The target is the DNA-binding transcriptional regulator GbsR (MarR family) from Taibaiella.

Target sequence: MEQFRAKIEEHGNHYEKQGFSPVASRIMIYLILHPEGEATFEDIVSYFGVSKSAVSNALKLLSAMKIVTEMTKSGGRKRYFSSNFKEVFSTEWAVKGYRETREILEDIRKIRKQKDKVTEELGVIIEFIRLLEIEYPKIYEKARKNKQKK

Starting minibinder sequence: SSLREEIAEEISDLLEKASDPLSRFFFFFFFHGGGLQTEEDFRELARVMKSNGYPDELIKLLEAIIRFRFQ

Computed backbone of the complex, before any changes:
């Protein structure tokens, strides 16, 4: 993991600018890069050299977002954390999220009696999401096939 | 109902206040993705986001969407 420190800081800074907390952003990249795909709470604290409370808060946020899974291995007391990053961007999770979001917005638009700029913008956003539901699986499969050819 | 109309208008107002409509829907997608299934999942996310210092307007939007969805 030592060889990745510069990359973790580089990419962590990027996600921090997009609204993730500094520690959470770096832990997310750390877990993605981890060769075993998982790390203990103590490993993460030791690697970043930050407080246990800072790591705990970041892991609670990532777990609440379903980006990270916590587990305890059989017979052990240590908490292990792994990245769900591949599942978050999977076609199944993405399309389900898009569909549920669109359905809520359609209900909101249907309930609104005003025919104003907000109602028109909801219509555009709903159509954008509808297109994402259709196109996301096609784009993902094309990307997967292109990587296999290389 | 009148309550659903009030919540829908609250959500619409919060969405209008955001400076970039697509930026607020990126947030919405991540928090409404396939991993968040129950009302408690969403309320736990809102609590943890609040304790992590996320902007009040974002928390208000999430809480309004929870109320609309799970009345």
């Amino acid at each position: 993991m030592e060889q990745f420190r510069a990359k973790i800081e580089e990419h962590g800074n990027h996600y921090e600018k997009q609204g993730f907390s500094p520690v959470a952003s770096r832990i997310m990249i750390y877990l993605i890069l981890h060769p075993e795909g998982e790390a203990t709470f103590e490993d993460i604290v030791s690697y970043f050299g930050v407080s246990k409370s800072a790591v705990s808060n970041a892991l609670k946020l990532l777990s609440a977002m379903k980006i990270v899974t916590e587990m305890t291995k059989s017979g052990g007391r240590k908490r292990y954390f792994s990245s769900n990053f591949k599942e978050v961007f999977s076609t199944e999770w993405a399309v389900k999220g898009y569909r549920e979001t669109r359905e809520i917005l359609e209900d909101i638009r249907k309930i609104r009696k005003q025919k104003d700029k907000v109602t028109e913008e909801l219509g555009v956003i709903i159509e954008f999401i509808r297109l994402l539901e259709i196109e996301y699986p096609k784009i993902y499969e094309k990307a997967r096939k292109n990587k296999q050819k290389k | 109902s009148s309550l659903r109309e009030e919540i829908a208008e609250e959500i619409s107002d919060l969405l209008e206040k955001a400076s970039d409509p697509l930026s607020r829907f990126f947030f919405f997608f991540f928090f409404h993705g396939g991993g968040l299934q129950t009302e408690e999942d969403f309320r736990e996310l809102a609590r943890v986001m609040k304790s992590n210092g996320y902007p009040d307007e974002l928390i208000k939007l999430l809480e309004a969407i929870i109320r609309f969805r799970f009345q």

Every structure and effect on binding here is a computed prediction, plausible perhaps, but never measured.

It would seem that R4→M + E5→D + F29→N leaves predicted affinity lower. In the starting binder, E5 on helix 1 rests against the target's I111 and forms a salt bridge with its K113, while R4 and F29 only graze the target. The mutant has no reliable bound pose, so the loss can't be traced to one mutation. The starting design remains the current lead.

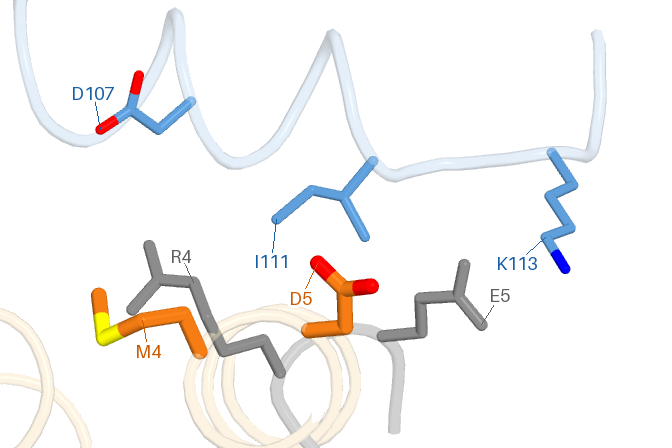
E5→D and R4→M near target D107, I111 and K113, with old side chains gray, new ones orange and target residues blue. Only one of the repeated predictions is pictured each time, with dashes for its possible hydrogen bonds; some don't hold up in repeat predictions, and the text doesn't count them.

In silico, F29→W + L45→F + N52→R should lower affinity sharply. On the binder's helix 3, L45 lies against target A64 and M65, and N52 against target L61. All three replacements are bulkier, so crowding is a reasonable guess, but the mutant can't be placed well enough to check. We keep the current lead.

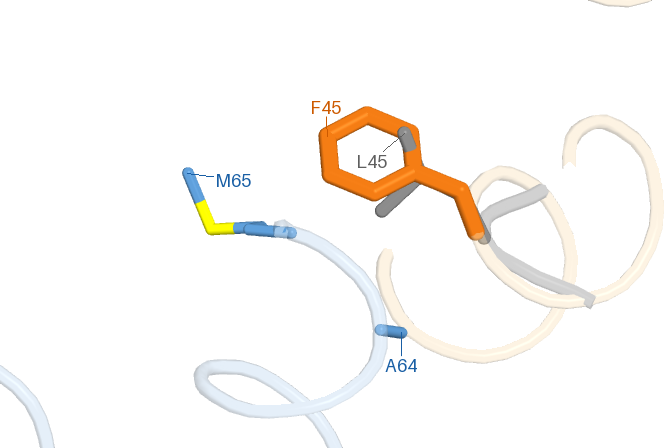
L45→F, overlaid on the earlier design's pose, beside target A64 and M65.

Relative to the current lead, E16→A + F25→Q + G35→N gives a predicted binder of about equal strength. A16 keeps little of the glutamate's contact with target V118, and Q25 skims target Q18 and G19. N35 settles against target K66 and W93, which glycine hardly reaches. Gains and losses may simply cancel, and the mutations are not kept.

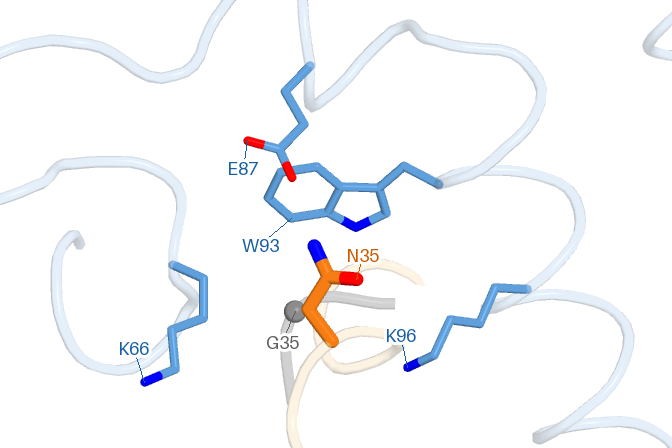
G35→N among target K66, E87, W93 and K96.

Against the target, N52→E is expected to make a worse binder. It swaps a neutral amide lying on target L61 for a longer, negatively charged side chain. Charge may be costly beside that leucine, though there is no dependable pose to show it. The current lead stands.

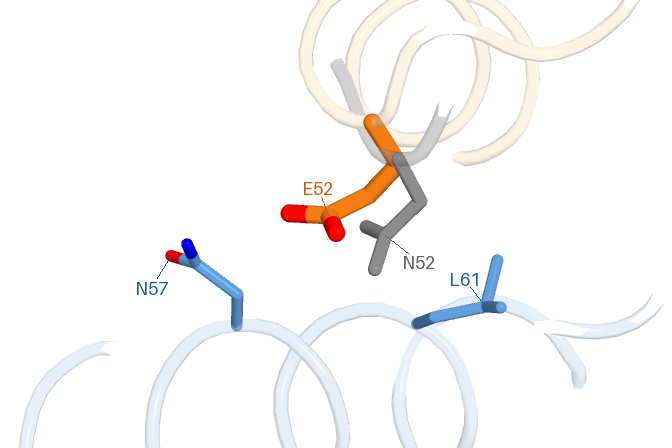
N52→E beside target N57 and L61.

For F25→I + L36→K + D41→N, the predicted call is much weaker binding. Binder L36 leans on target K66, and binder D41 forms a salt bridge with it, while F25 has no consistent contact. Removing the acid and adding a lysine could turn attraction to K66 into repulsion. That remains an inference, since the mutant's placement is uncertain, and it is set aside.

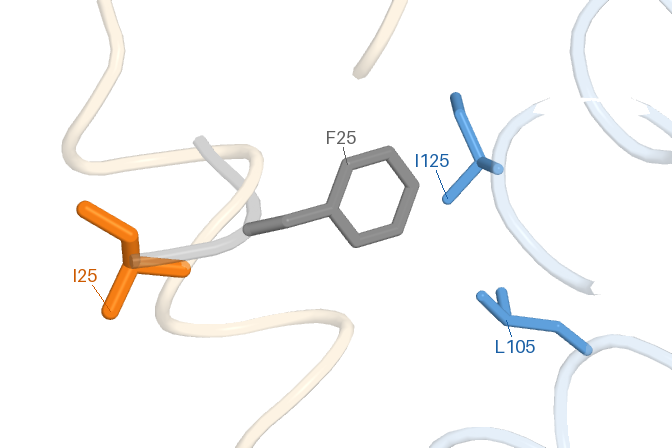
F25→I, overlaid on the earlier design's pose, with target L105 and I125.

The binder with R24→K + V48→A + R69→K is predicted to outbind the current lead. Position 24 has no lasting target contact either way. V48 touches target K60, L61 and A64, whereas A48 keeps only L61. K69 stays on target I104 but loses arginine's salt bridge to target E100.

The gains lie nearby, where binder S51 and N52 now hydrogen bond with target N57. Perhaps the smaller alanine lets helix 3 sit closer, though no mutant tests it alone. All three mutations carry forward into the new lead.

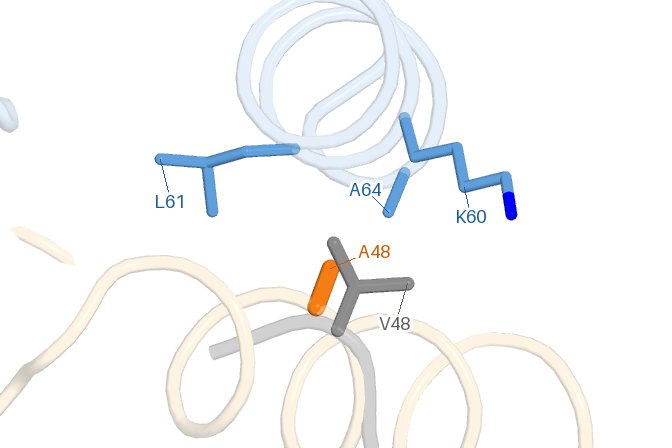
V48→A facing target K60, L61 and A64.

It would seem that G34→N + L36→I + M49→E leaves modelled affinity far lower. Binder G34 brushes target W93, K96 and G97, binder L36 now makes only light contact, and binder M49 just reaches target L61. Asparagine may not fit where glycine sits, and glutamate is a poor stand-in for oily methionine. With no trustworthy pose, neither idea can be confirmed. None of these is kept.

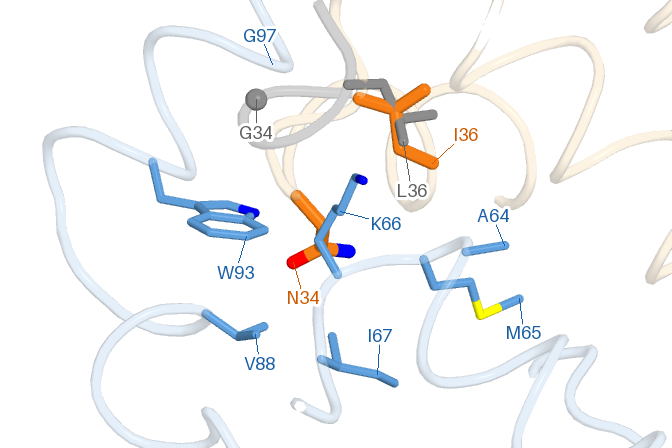
G34→N and L36→I, overlaid on the earlier design's pose, near target A64, K66, W93 and G97.

In silico, F29→Q + S51→D + F68→I should lower affinity. Q29 gains contact with target Y98 and a hydrogen bond to target T101, but D51 loses the backbone hydrogen bond to target N57. On binder helix 4, F68 spreads across target I104, D107, I108 and I111, while I68 reaches only I111. Giving up that broad ring plausibly contributes to the loss. The current lead is unchanged.

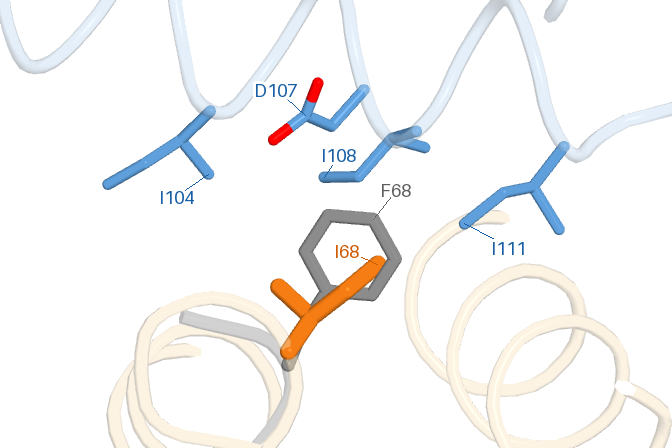
F68→I against target I104, D107, I108 and I111.

Relative to the current lead, E5→K + F29→M + L45→F makes a poorer binder in the prediction. K5 lies against target I111, and M29 only grazes the target. F45 touches target L61 and M65, where leucine touches A64 and M65. The ring may fit awkwardly, or K5 may be repelled by target K113, but the contacts don't single out a cause. This mutant is dropped.

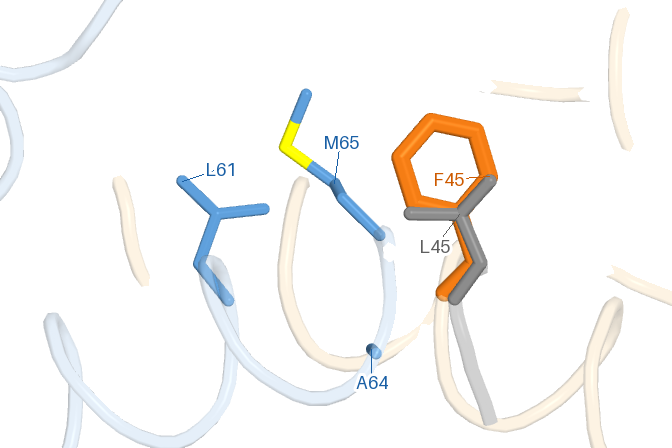
L45→F beside target L61, A64 and M65.

Against the target, L45→V makes for a better predicted binder. Valine holds the same partners, target A64 and M65, with one carbon fewer. Binder E44 now also meets A64, and the backbone of binder L36 hydrogen bonds to target K96. A compact hydrophobic side chain seems to let the surrounding surfaces close up. This mutation acts alone, so it earns the credit, and V45 joins the current lead.

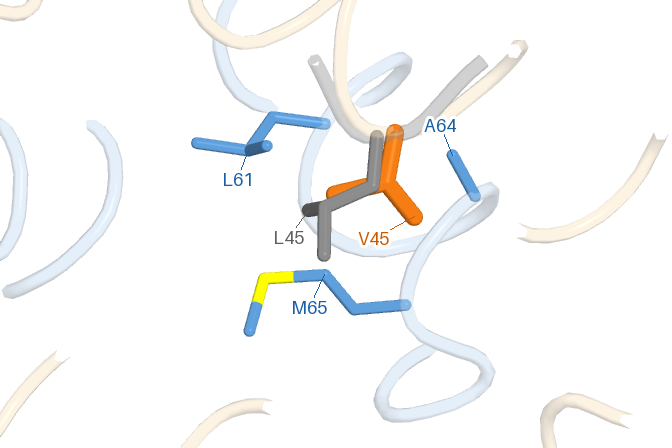
L45→V beside target L61, A64 and M65.

For E9→K + P21→H + G35→A, the predicted call is reduced binding. K9 loses glutamate's salt bridge to target R112, position 21 stays out of steady contact, and A35 presses on target K66 and W93. The binder shifts, bringing its F28 onto target M65 and its H32 onto target I67, while its D41 loses the salt bridge to K66. The lost charge pairs may outweigh the new packing. The current lead stays.

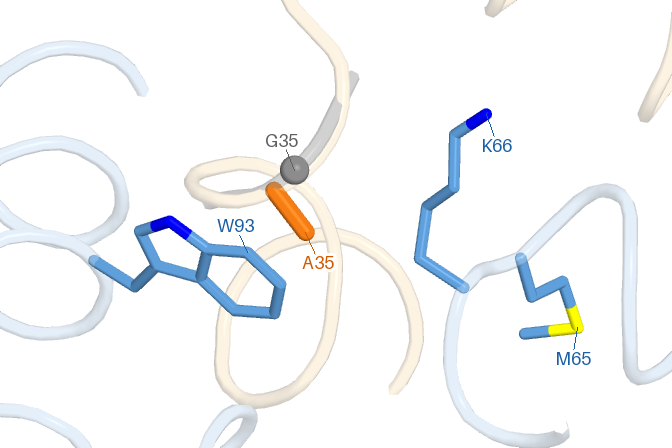
G35→A near target M65, K66 and W93.

The binder with E9→L + F28→M + N52→L is expected to fall far short of the current lead. L9 cannot form the salt bridge with target R112. L52 still touches target N57 and L61, but has no amide to hydrogen bond with the N57 backbone. M28 finds target Q18 and F20, and in the shifted pose binder E5 loses its salt bridge to target K113. Extra hydrophobic contact apparently fails to repay the polar losses, and nothing is kept.

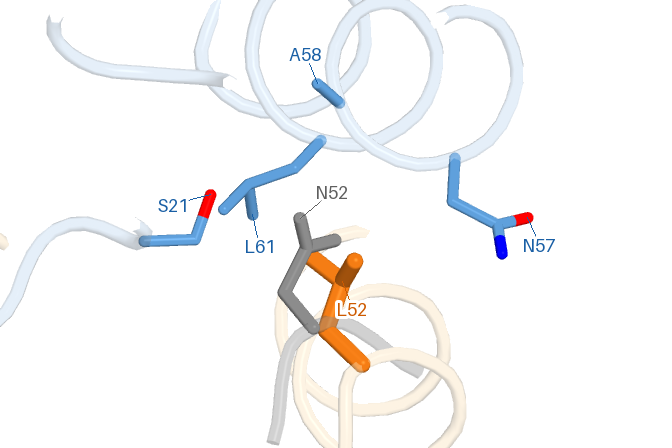
N52→L among target S21, N57, A58 and L61.

It would seem that E9→K alone leaves computed affinity lower. The salt bridge to target R112 disappears, as does the distant one between binder D41 and target K66. Lysine finds no stable partner, probably because it puts a positive charge near an arginine. The current lead keeps E9.

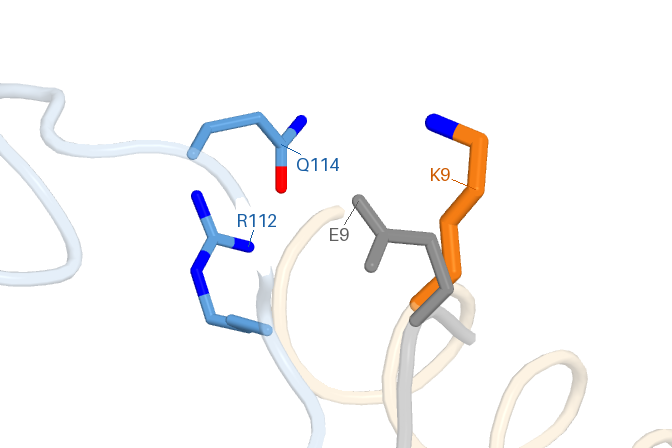
E9→K near target R112 and Q114.

In silico, G35→A alone should lower affinity. The added methyl group makes firmer contact with target K66 and W93, but binder E5 and D41 lose their salt bridges, and binder L36 loses its hydrogen bond to target K96. In this background, the local gain seems to come at the expense of polar contacts elsewhere. The mutant is set aside.

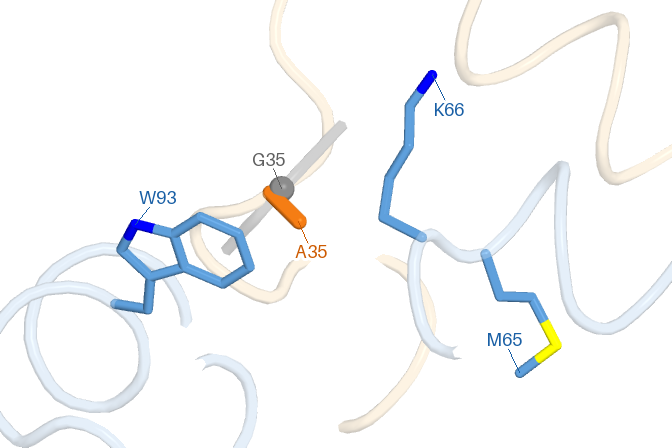
G35→A beside target M65, K66 and W93.

Relative to the current lead, N52→E, now alongside A48 and V45, makes a poorer predicted binder. E52 looks well connected: it touches target N57, A58 and L61, and hydrogen bonds to target S21 and the A58 backbone. Its neighbours pay, however. Binder S51 loses its hydrogen bond to target N57, and binder Y54 loses its hold on target G19. The shorter, neutral asparagine appears to suit this network better, and it stays.

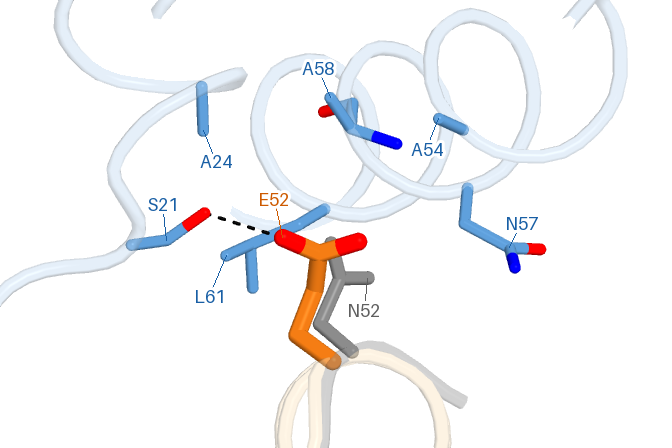
N52→E among target S21, N57, A58 and L61.

Against the target, F29→V + F30→L + G35→A is predicted to make a far better binder. Neither phenylalanine on binder helix 2 has a steady target contact in the current lead. After the change, L30 rests on target T101 and hydrogen bonds to it through its backbone, V29 grazes target M65, and A35 meets target K66 and W93. The pose moves too: helix 1 loses its E5 and A8 contacts with target I111 and the salt bridge to target K113, but its I7 gains target I108 and its S12 gains target V118 and E121.

Since G35→A alone is unfavourable, trimming one or both rings probably allows a different seating, though their separate roles are untested. All three mutations are kept, and this mutant is the overall best, predicted to bind far better than the starting design.

Final sequence: SSLREEIAEEISDLLEKASDPLSKFFFFVLFHGGALQTEEDFREVARAMKSNGYPDELIKLLEAIIRFKFQ

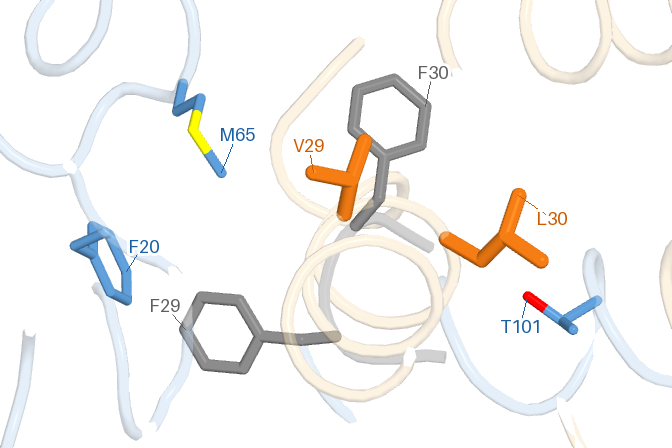
F30→L and F29→V near target F20, M65 and T101.



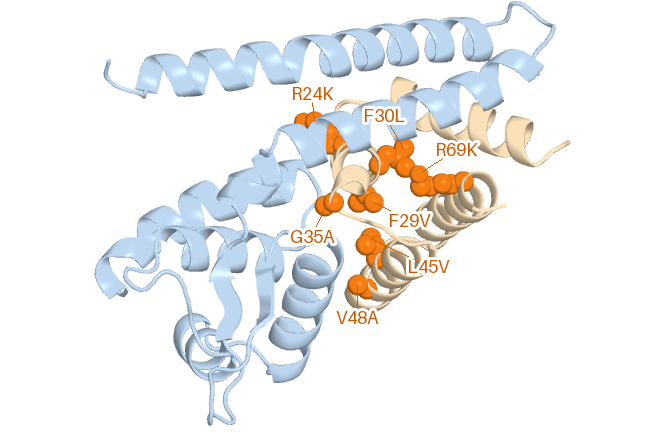
The whole final complex, with the target pale blue, the binder pale orange and side chains that differ from the start as orange spheres.

For this target, the predictions favor a broad hydrophobic interface supported by polar contacts. In the confidently modelled final complex, binder helix 2 supplies aromatic side chains: F25 and F28 cover target F20 and M65, F31 meets target Y98, T101 and I129, and H32 meets target M65, V88 and W93. These go with the smaller V29 and L30, plus A35, favored as a set. On helix 4, the broad ring of F68 covers target I104 and I108.

On binder helix 3, the predictions favor compact nonpolar residues, valine at 45 and probably alanine at 48, facing target L61, A64 and M65. Position 52 does best as asparagine, hydrogen bonded to the backbone of target N57. Charges should complement the target's: binder R4, E16 and K69 pair with target D107, K117 and E100, respectively, and target R112 takes an acidic partner, E9 in earlier poses and E5 in the final one.

The clearest things to avoid in the binder are lysine at 9, glutamate at 52 and alanine at 35 on its own. Combined mutants also caution against phenylalanine at 45, a smaller residue at 68 and positive charge beside target K66. Above all, the predictions favor side chains that let their neighbours engage, even when that means touching less of the target themselves.